Side-chain substitutions in a nanobody designed against a Nocardioides thioesterase

The starting design is a nanobody (VHH) that sets its three CDRs and part of its framework against a thioesterase from an unclassified Nocardioides. All structures and binding outcomes described here are computed, and none comes from an assay.

Target sequence: MADLPERLAAIFADPPCAASLSTRVLDTRLRVAEPDATADAAHFSLELPQEAFGATGTAESYYLFLAASKALSGHVWAMYGDPGSEIESSMSLFSSVREPGTLTLTTEVLKKGRTIAFFRVTIQQNRKVIAECRSTRVFQA

Starting nanobody: QVQLQESGGGLVQPGGSLRLSCAASGSISSFNSLGWYRQPPGKQREWVATINRRGSTLYADSVKGRFAISRDNAKNTVYLQMNDLKPEDTAVYYCNAVSLQSESWGQGTQVTVSS

The two are predicted to dock like this:
Amino acid sequence: MADLPERLAAIFADPPCAASLSTRVLDTRLRVAEPDATADAAHFSLELPQEAFGATGTAESYYLFLAASKALSGHVWAMYGDPGSEIESSMSLFSSVREPGTLTLTTEVLKKGRTIAFFRVTIQQNRKVIAECRSTRVFQA
Amino acid sequence: QVQLQESGGGLVQPGGSLRLSCAASGSISSFNSLGWYRQPPGKQREWVATINRRGSTLYADSVKGRFAISRDNAKNTVYLQMNDLKPEDTAVYYCNAVSLQSESWGQGTQVTVSS
């Protein structure tokens, strides 16, 4: 219904005013991507910087989790004007990321109740799912 | 359901100002966000501005710096102050209210910017 893609773009253009606290590391590296956001899903690209990689040569899980959390908060904010209060989150890592480059993130609404909703963020490299995050958030009635 | 009614539209010259109001039949504090949209002649409805419960605002690029959205919870009213109006701002303006479960719309008010 509403112009979700334009609202989402506005949120990412001015994150201190529109979103929950975010890190400067992600401000220019996590970007809204195609296909355009809907009330069901939104899409993002993440440019993995060199500092995201640890001593073992793999991308740090906390960097991926931060990116997923920021992407979801942006999508939720664009839909509802509020990122909600997160009461549960988790991340499963299926594969290591060993090279800098672009990842894609997909945020999805799994279920909406009256005041609580359930979300998923899927992280892919070259169309292969490398990680999945779940988030449960509470909104006012 | 909460009913929304816009007012304040009219005819104005380029460079002029108008203030739109949207009165709600119930509490606007229960919505996560309130917004303004517009439908120019022969075009699809487009987003203009949003304000959330905490007072944070967002604007479409085309109106940034010229329009200001605000809310008065005690009066259950949301406002759109439109300054430096241009012919391309001519449209029917709608307010809406968004919650997790629903979205409510007003009936619209015509704004015409013409010499």

Numbering runs sequentially along each chain, not by an antibody scheme. The binder's framework residues Tyr37 and Trp47 meet the target helix bearing Asp3, Glu6, Arg7 and Ala10. In CDR2, Leu58 lies against target Ala10, Ile11 and Trp77, while Arg54 forms a salt bridge with target Asp82. Asn32 of CDR1 and Leu100 of CDR3 both contact target Tyr80, and Leu100 also reaches target Phe139 and the stretch from Lys112 to Ala117. Each variant is made from the baseline, the best design up to that point, and compared with it.

1. The first variant combines S30W and L58I. Ser30 in CDR1 only grazes target Ala141, whereas Leu58 rests on target Ala10, Ile11 and Trp77. Computed binding is essentially unchanged, and the baseline stays. Trp30 packs against Ala141, while Ile58 keeps Ile11 and Trp77 but loses Ala10. A small gain may offset a small loss, or neither may matter much.

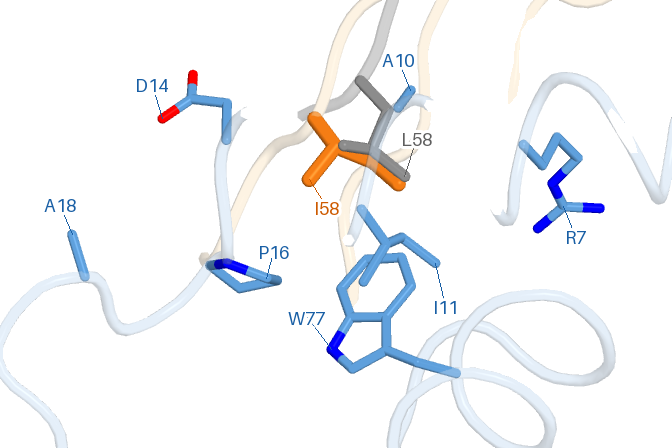
L58I beside target Ala10, Ile11 and Trp77, with the old side chain gray, the new one orange and target residues blue. Each close-up shows one of several predicted models, with close polar atoms joined by dashes; only those that persist from model to model count as bonds in the text.

2. L58I is next paired with S33F, in CDR1, where the serine lightly brushes target Tyr80 and Gly81. Computed binding goes down sharply, and no reliable pose emerges. Since Ile58 is tolerated in variant 1, suspicion falls on Phe33, whose ring may not fit so near the target backbone.

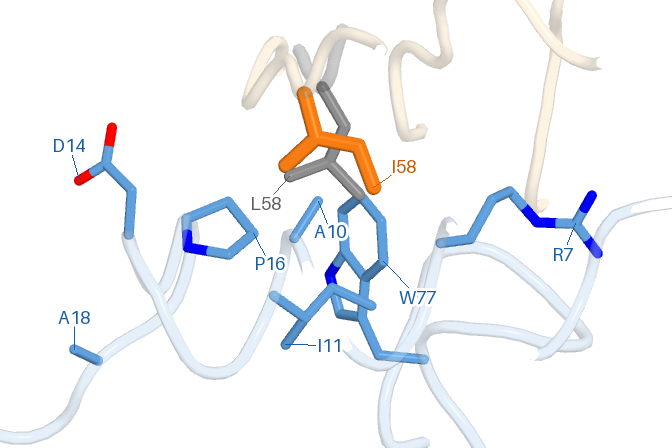
L58I with target Arg7, Ala10, Ile11 and Trp77.

3. S33V alters the same serine, and L100Q replaces the leucine that packs on target Tyr80, Lys112, Thr115, Ile116, Ala117 and Phe139. The result is a large fall in computed binding, with no dependable placement of the nanobody. A polar amide probably suits that largely nonpolar patch poorly, although the branched Val33 could also be responsible.

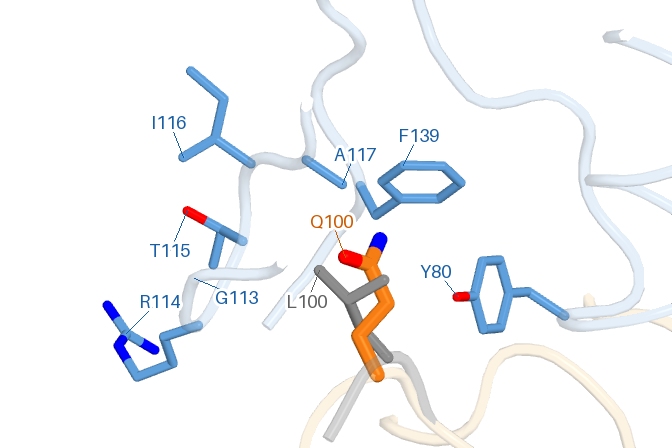
L100Q, superposed on the baseline pose, near target Tyr80, Ile116 and Phe139.

4. N32Y and R53Q change the asparagine lying on target Tyr80 and the CDR2 arginine that packs against and hydrogen-bonds to target Gln140. Computed binding drops steeply. The pose is too uncertain to interpret, so crowding by Tyr32 cannot be distinguished from the effect of replacing Arg53.

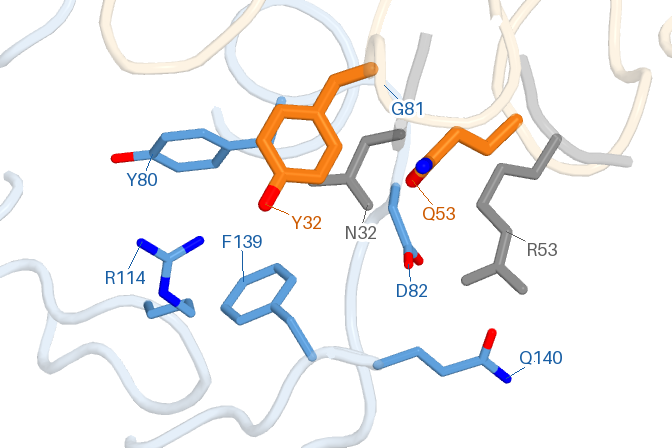
N32Y and R53Q with target Tyr80, Phe139 and Gln140.

5. The same two residues, facing target Tyr80 and Gln140, now undergo N32L and R53N. Computed binding goes up, and both substitutions enter the baseline. Leu32 packs on target Tyr80 and Phe139, while Asn53 gives up Gln140 and scarcely reaches Ala141. Binder Ser33 gains a hydrogen bond to the Tyr80 backbone, and binder Thr50 and Val98 settle against Trp77 and Tyr80 respectively, though Asn52 and Gln101 lose some contact. Leucine plausibly complements the two aromatic rings better than asparagine, but its effect is not isolated.

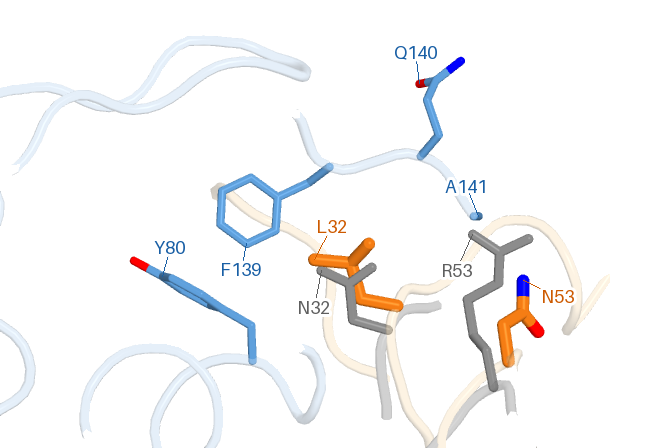
N32L and R53N with target Tyr80, Phe139, Gln140 and Ala141.

6. L32P replaces that leucine between target Tyr80 and Phe139, and Q101N shortens the CDR3 glutamine resting on target Gly113. Computed binding goes down. Asn101 hydrogen-bonds to the backbone of target Gly113 and Arg114, but Pro32 leaves both rings for Asp82. Binder Ser33 and Val98 also lose their hold on Tyr80. Weaker coverage of this tyrosine likely outweighs the new hydrogen bonds.

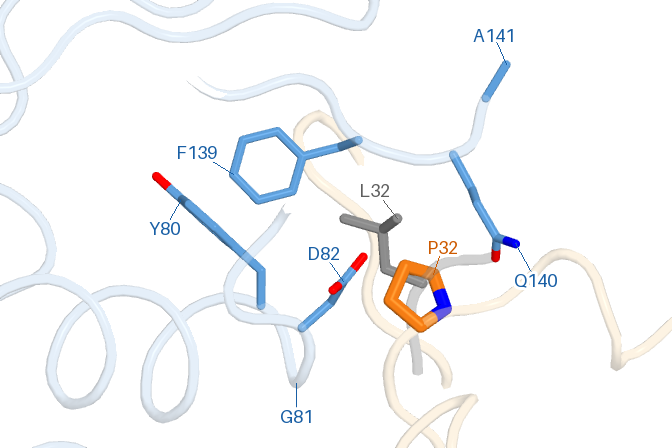
L32P with target Tyr80, Asp82 and Phe139.

7. Two CDR3 residues become aromatic through V98Y and E103W. Val98 packs on target Tyr80, and Glu103 makes only glancing contact with target Met1. Computed binding falls a long way, leaving no credible pose. Either ring may be too large for its position.

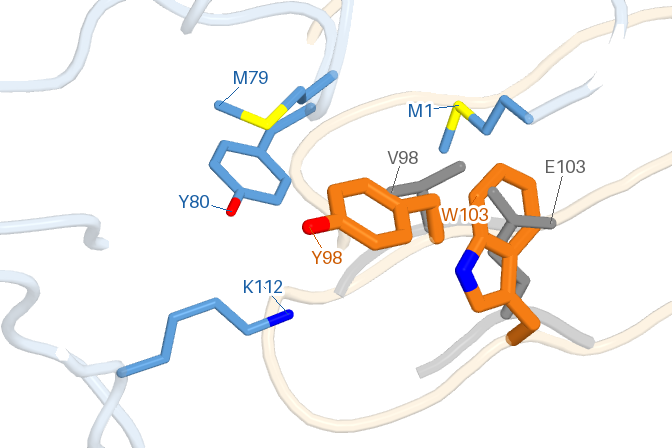
V98Y and E103W, superposed on the baseline pose, near target Met1, Met79 and Tyr80.

8. V98M changes the same valine on target Tyr80, alongside F31V at a CDR1 position with no consistent target contact. Here computed binding goes up, and the pair is carried forward. Met98 still packs on Tyr80, and Val31 remains without a stable partner, so the contacts do not explain the gain. Flexible methionine may fit more closely, or Val31 may influence the shape of CDR1.

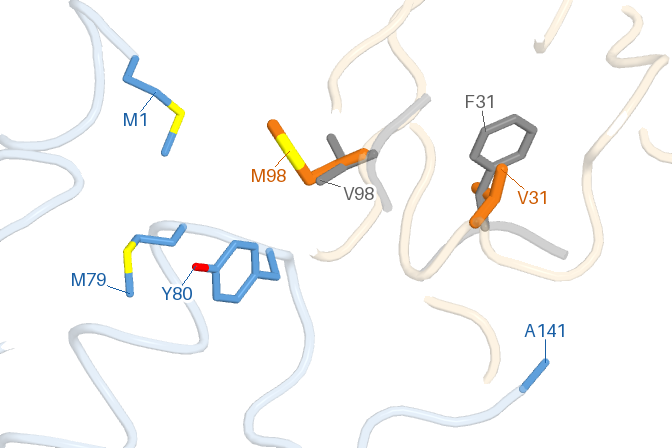
V98M and F31V with target Met1, Met79, Tyr80 and Ala141.

9. N52R replaces the CDR2 asparagine that hydrogen-bonds to the backbone of target Gly81, and L100I alters the leucine in the patch beside target Tyr80 and Phe139. A large drop in computed binding follows. Arg52 forms a salt bridge with target Asp82, but binder Arg54 loses its own. Ile100 keeps its backbone hydrogen bond to target Lys112 yet no longer packs on Lys112, Ile116 or Ala117. Despite some new packing elsewhere, the variant appears merely to trade one salt bridge for another while filling the patch less well.

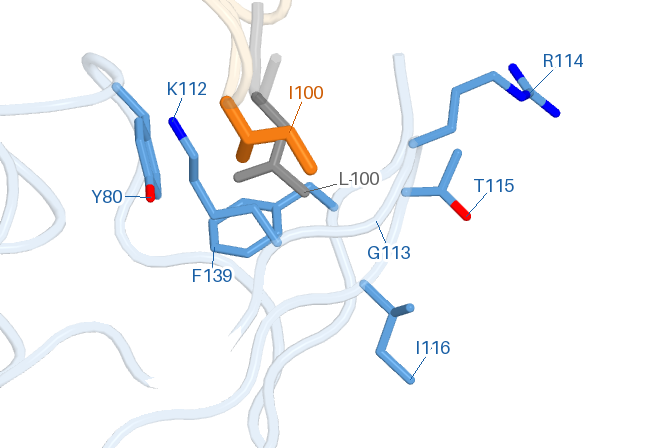
L100I with target Tyr80, Lys112, Thr115, Ile116 and Phe139.

10. L32N restores the original residue where leucine contacts target Tyr80 and Phe139, and L58F enlarges the side chain on target Ala10, Ile11 and Trp77. Computed binding goes down heavily, and the pose cannot be trusted. Asn32 supports a defined pose in the starting design, so crowding by Phe58 may add to the cost of losing Leu32.

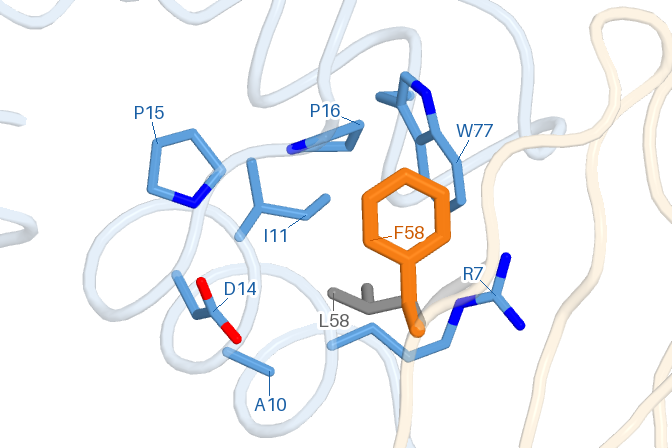
L58F, superposed on the baseline pose, near target Ala10, Ile11 and Trp77.

11. S99Y and L100A change neighbours in CDR3: a serine that skims target Tyr80 and the leucine spanning Tyr80, Ile116 and Phe139. Computed binding declines. Tyr99 makes no more contact than serine, and Ala100 only brushes target Tyr80, Gly113 and Arg114. The likely cost is a vacated patch, for which the adjacent tyrosine does not compensate.

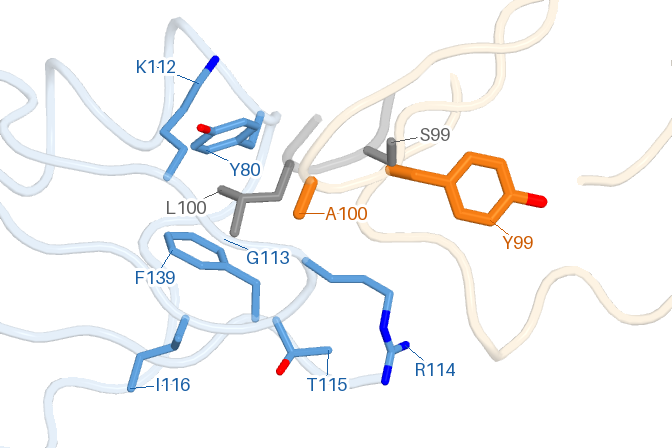
L100A and S99Y with target Tyr80, Gly113, Arg114 and Phe139.

12. L100M changes that leucine again, while S33K replaces the serine that packs on target Gly81 and hydrogen-bonds to the Tyr80 backbone. Computed binding goes down markedly. Lys33 bonds to the backbone of target Ala78 and Met79 but brings its positive charge close to target Arg7. Met100 packs on target Lys112, Arg114 and Phe139, abandoning Tyr80 and Thr115 through Ala117. Repulsion and poorer packing may both contribute.

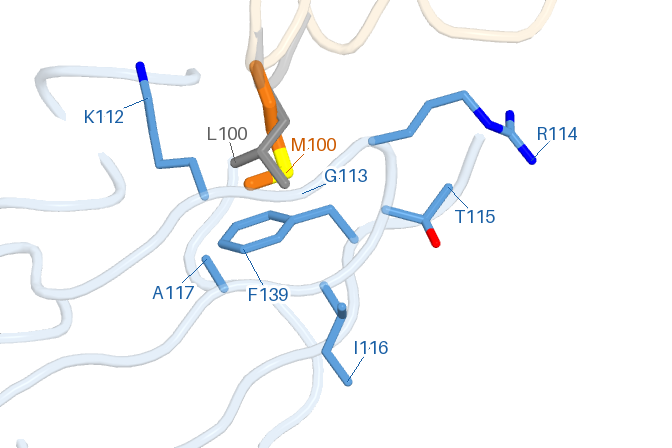
L100M with target Lys112, Arg114, Ile116 and Phe139.

13. T50E replaces the CDR2 threonine on target Trp77, and L100F puts a ring in place of the leucine beside target Tyr80 and Phe139. Computed binding rises, making this the new baseline. Glu50 forms a salt bridge with target Arg7, while Phe100 retains all of leucine's contacts and adds target Arg114. Binder Arg54 gains a hydrogen bond to the target Gly84 backbone. In exchange, binder Leu32 trades Phe139 for Asp82, and binder Ser33 and Tyr37 lose their hydrogen bonds to Tyr80 and Arg7. Charge pairing and fuller packing are both plausible causes, and neither is tested alone.

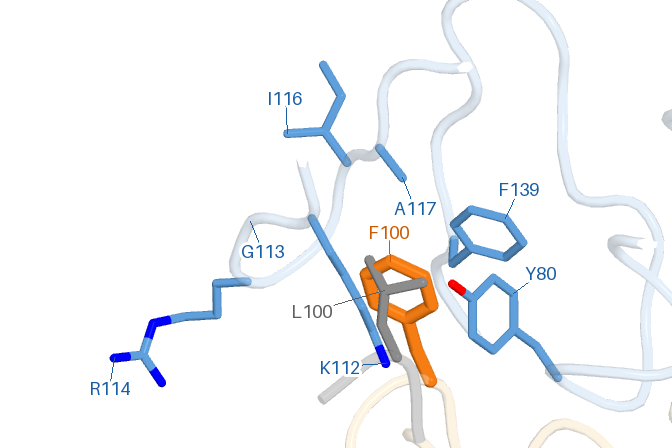
L100F with target Tyr80, Lys112, Arg114, Ile116 and Phe139.

14. S30D puts a charge where serine grazes target Ala141, and F100L returns leucine to the patch by target Tyr80 and Phe139. Computed binding plunges, with no well-defined pose. Because leucine serves in earlier baselines, Asp30 is a suspect, perhaps repelled by the C-terminal carboxylate of Ala141. The current interface may also depend on Phe100.

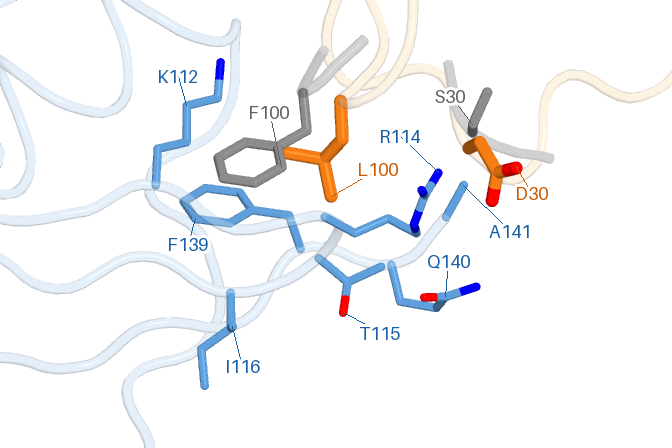
F100L and S30D, superposed on the baseline pose, near target Ile116, Phe139 and Ala141.

15. S29R changes another CDR1 serine at the edge of target Ala141, and F100I removes the ring from the same patch. Computed binding goes down greatly, and the nanobody's position becomes uncertain. Isoleucine's reduced packing in variant 9 suggests a poor fit here too, although Arg29 may contribute.

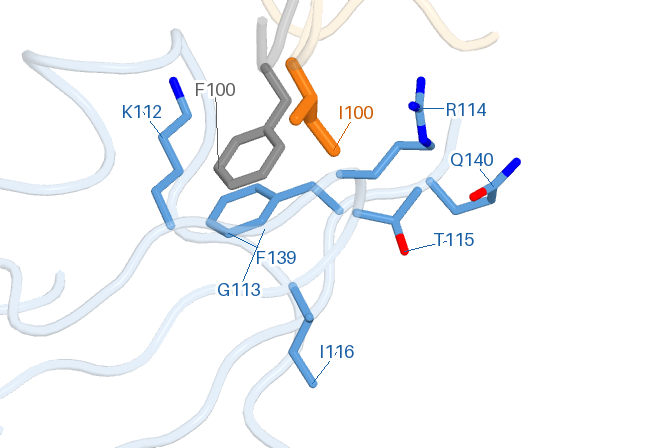
F100I, superposed on the baseline pose, near target Lys112, Ile116 and Phe139.

The best design overall is variant 13, carrying F31V, N32L, T50E, R53N, V98M and L100F. Its computed binding is far above that of the starting design, and its interface is predicted with confidence.

Final nanobody: QVQLQESGGGLVQPGGSLRLSCAASGSISSVLSLGWYRQPPGKQREWVAEINNRGSTLYADSVKGRFAISRDNAKNTVYLQMNDLKPEDTAVYYCNAMSFQSESWGQGTQVTVSS

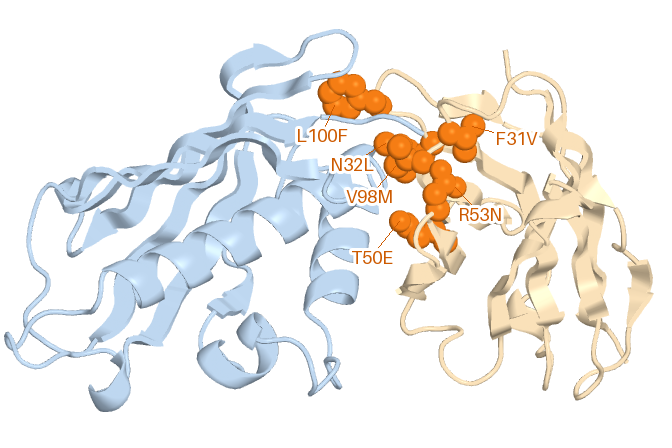
The final complex, with the target pale blue, the binder pale orange and side chains that differ from the start as orange spheres.

The predictions favor a binder that surrounds target Tyr80 with nonpolar side chains: leucine at binder position 32, methionine at 98 and phenylalanine at 100, the last also covering target Lys112, Arg114 through Ala117, and Phe139. On the target's N-terminal helix, they favor binder Trp47 and an aliphatic residue at 58 for packing, with Glu50 opposite Arg7. Binder Arg54 pairs with target Asp82, while binder Asn52 and Gln101 hydrogen-bond to exposed target backbone.

Since every variant carries two substitutions, the cautions are inferences. The predictions disfavor anything larger than serine tried at binder position 33, particularly a positive charge near target Arg7, as well as proline at 32, a second arginine competing for target Asp82, and small, polar or β-branched residues at 100. Aromatic rings at 32, 58 and 98 all accompany large computed losses, so added bulk appears best reserved for position 100.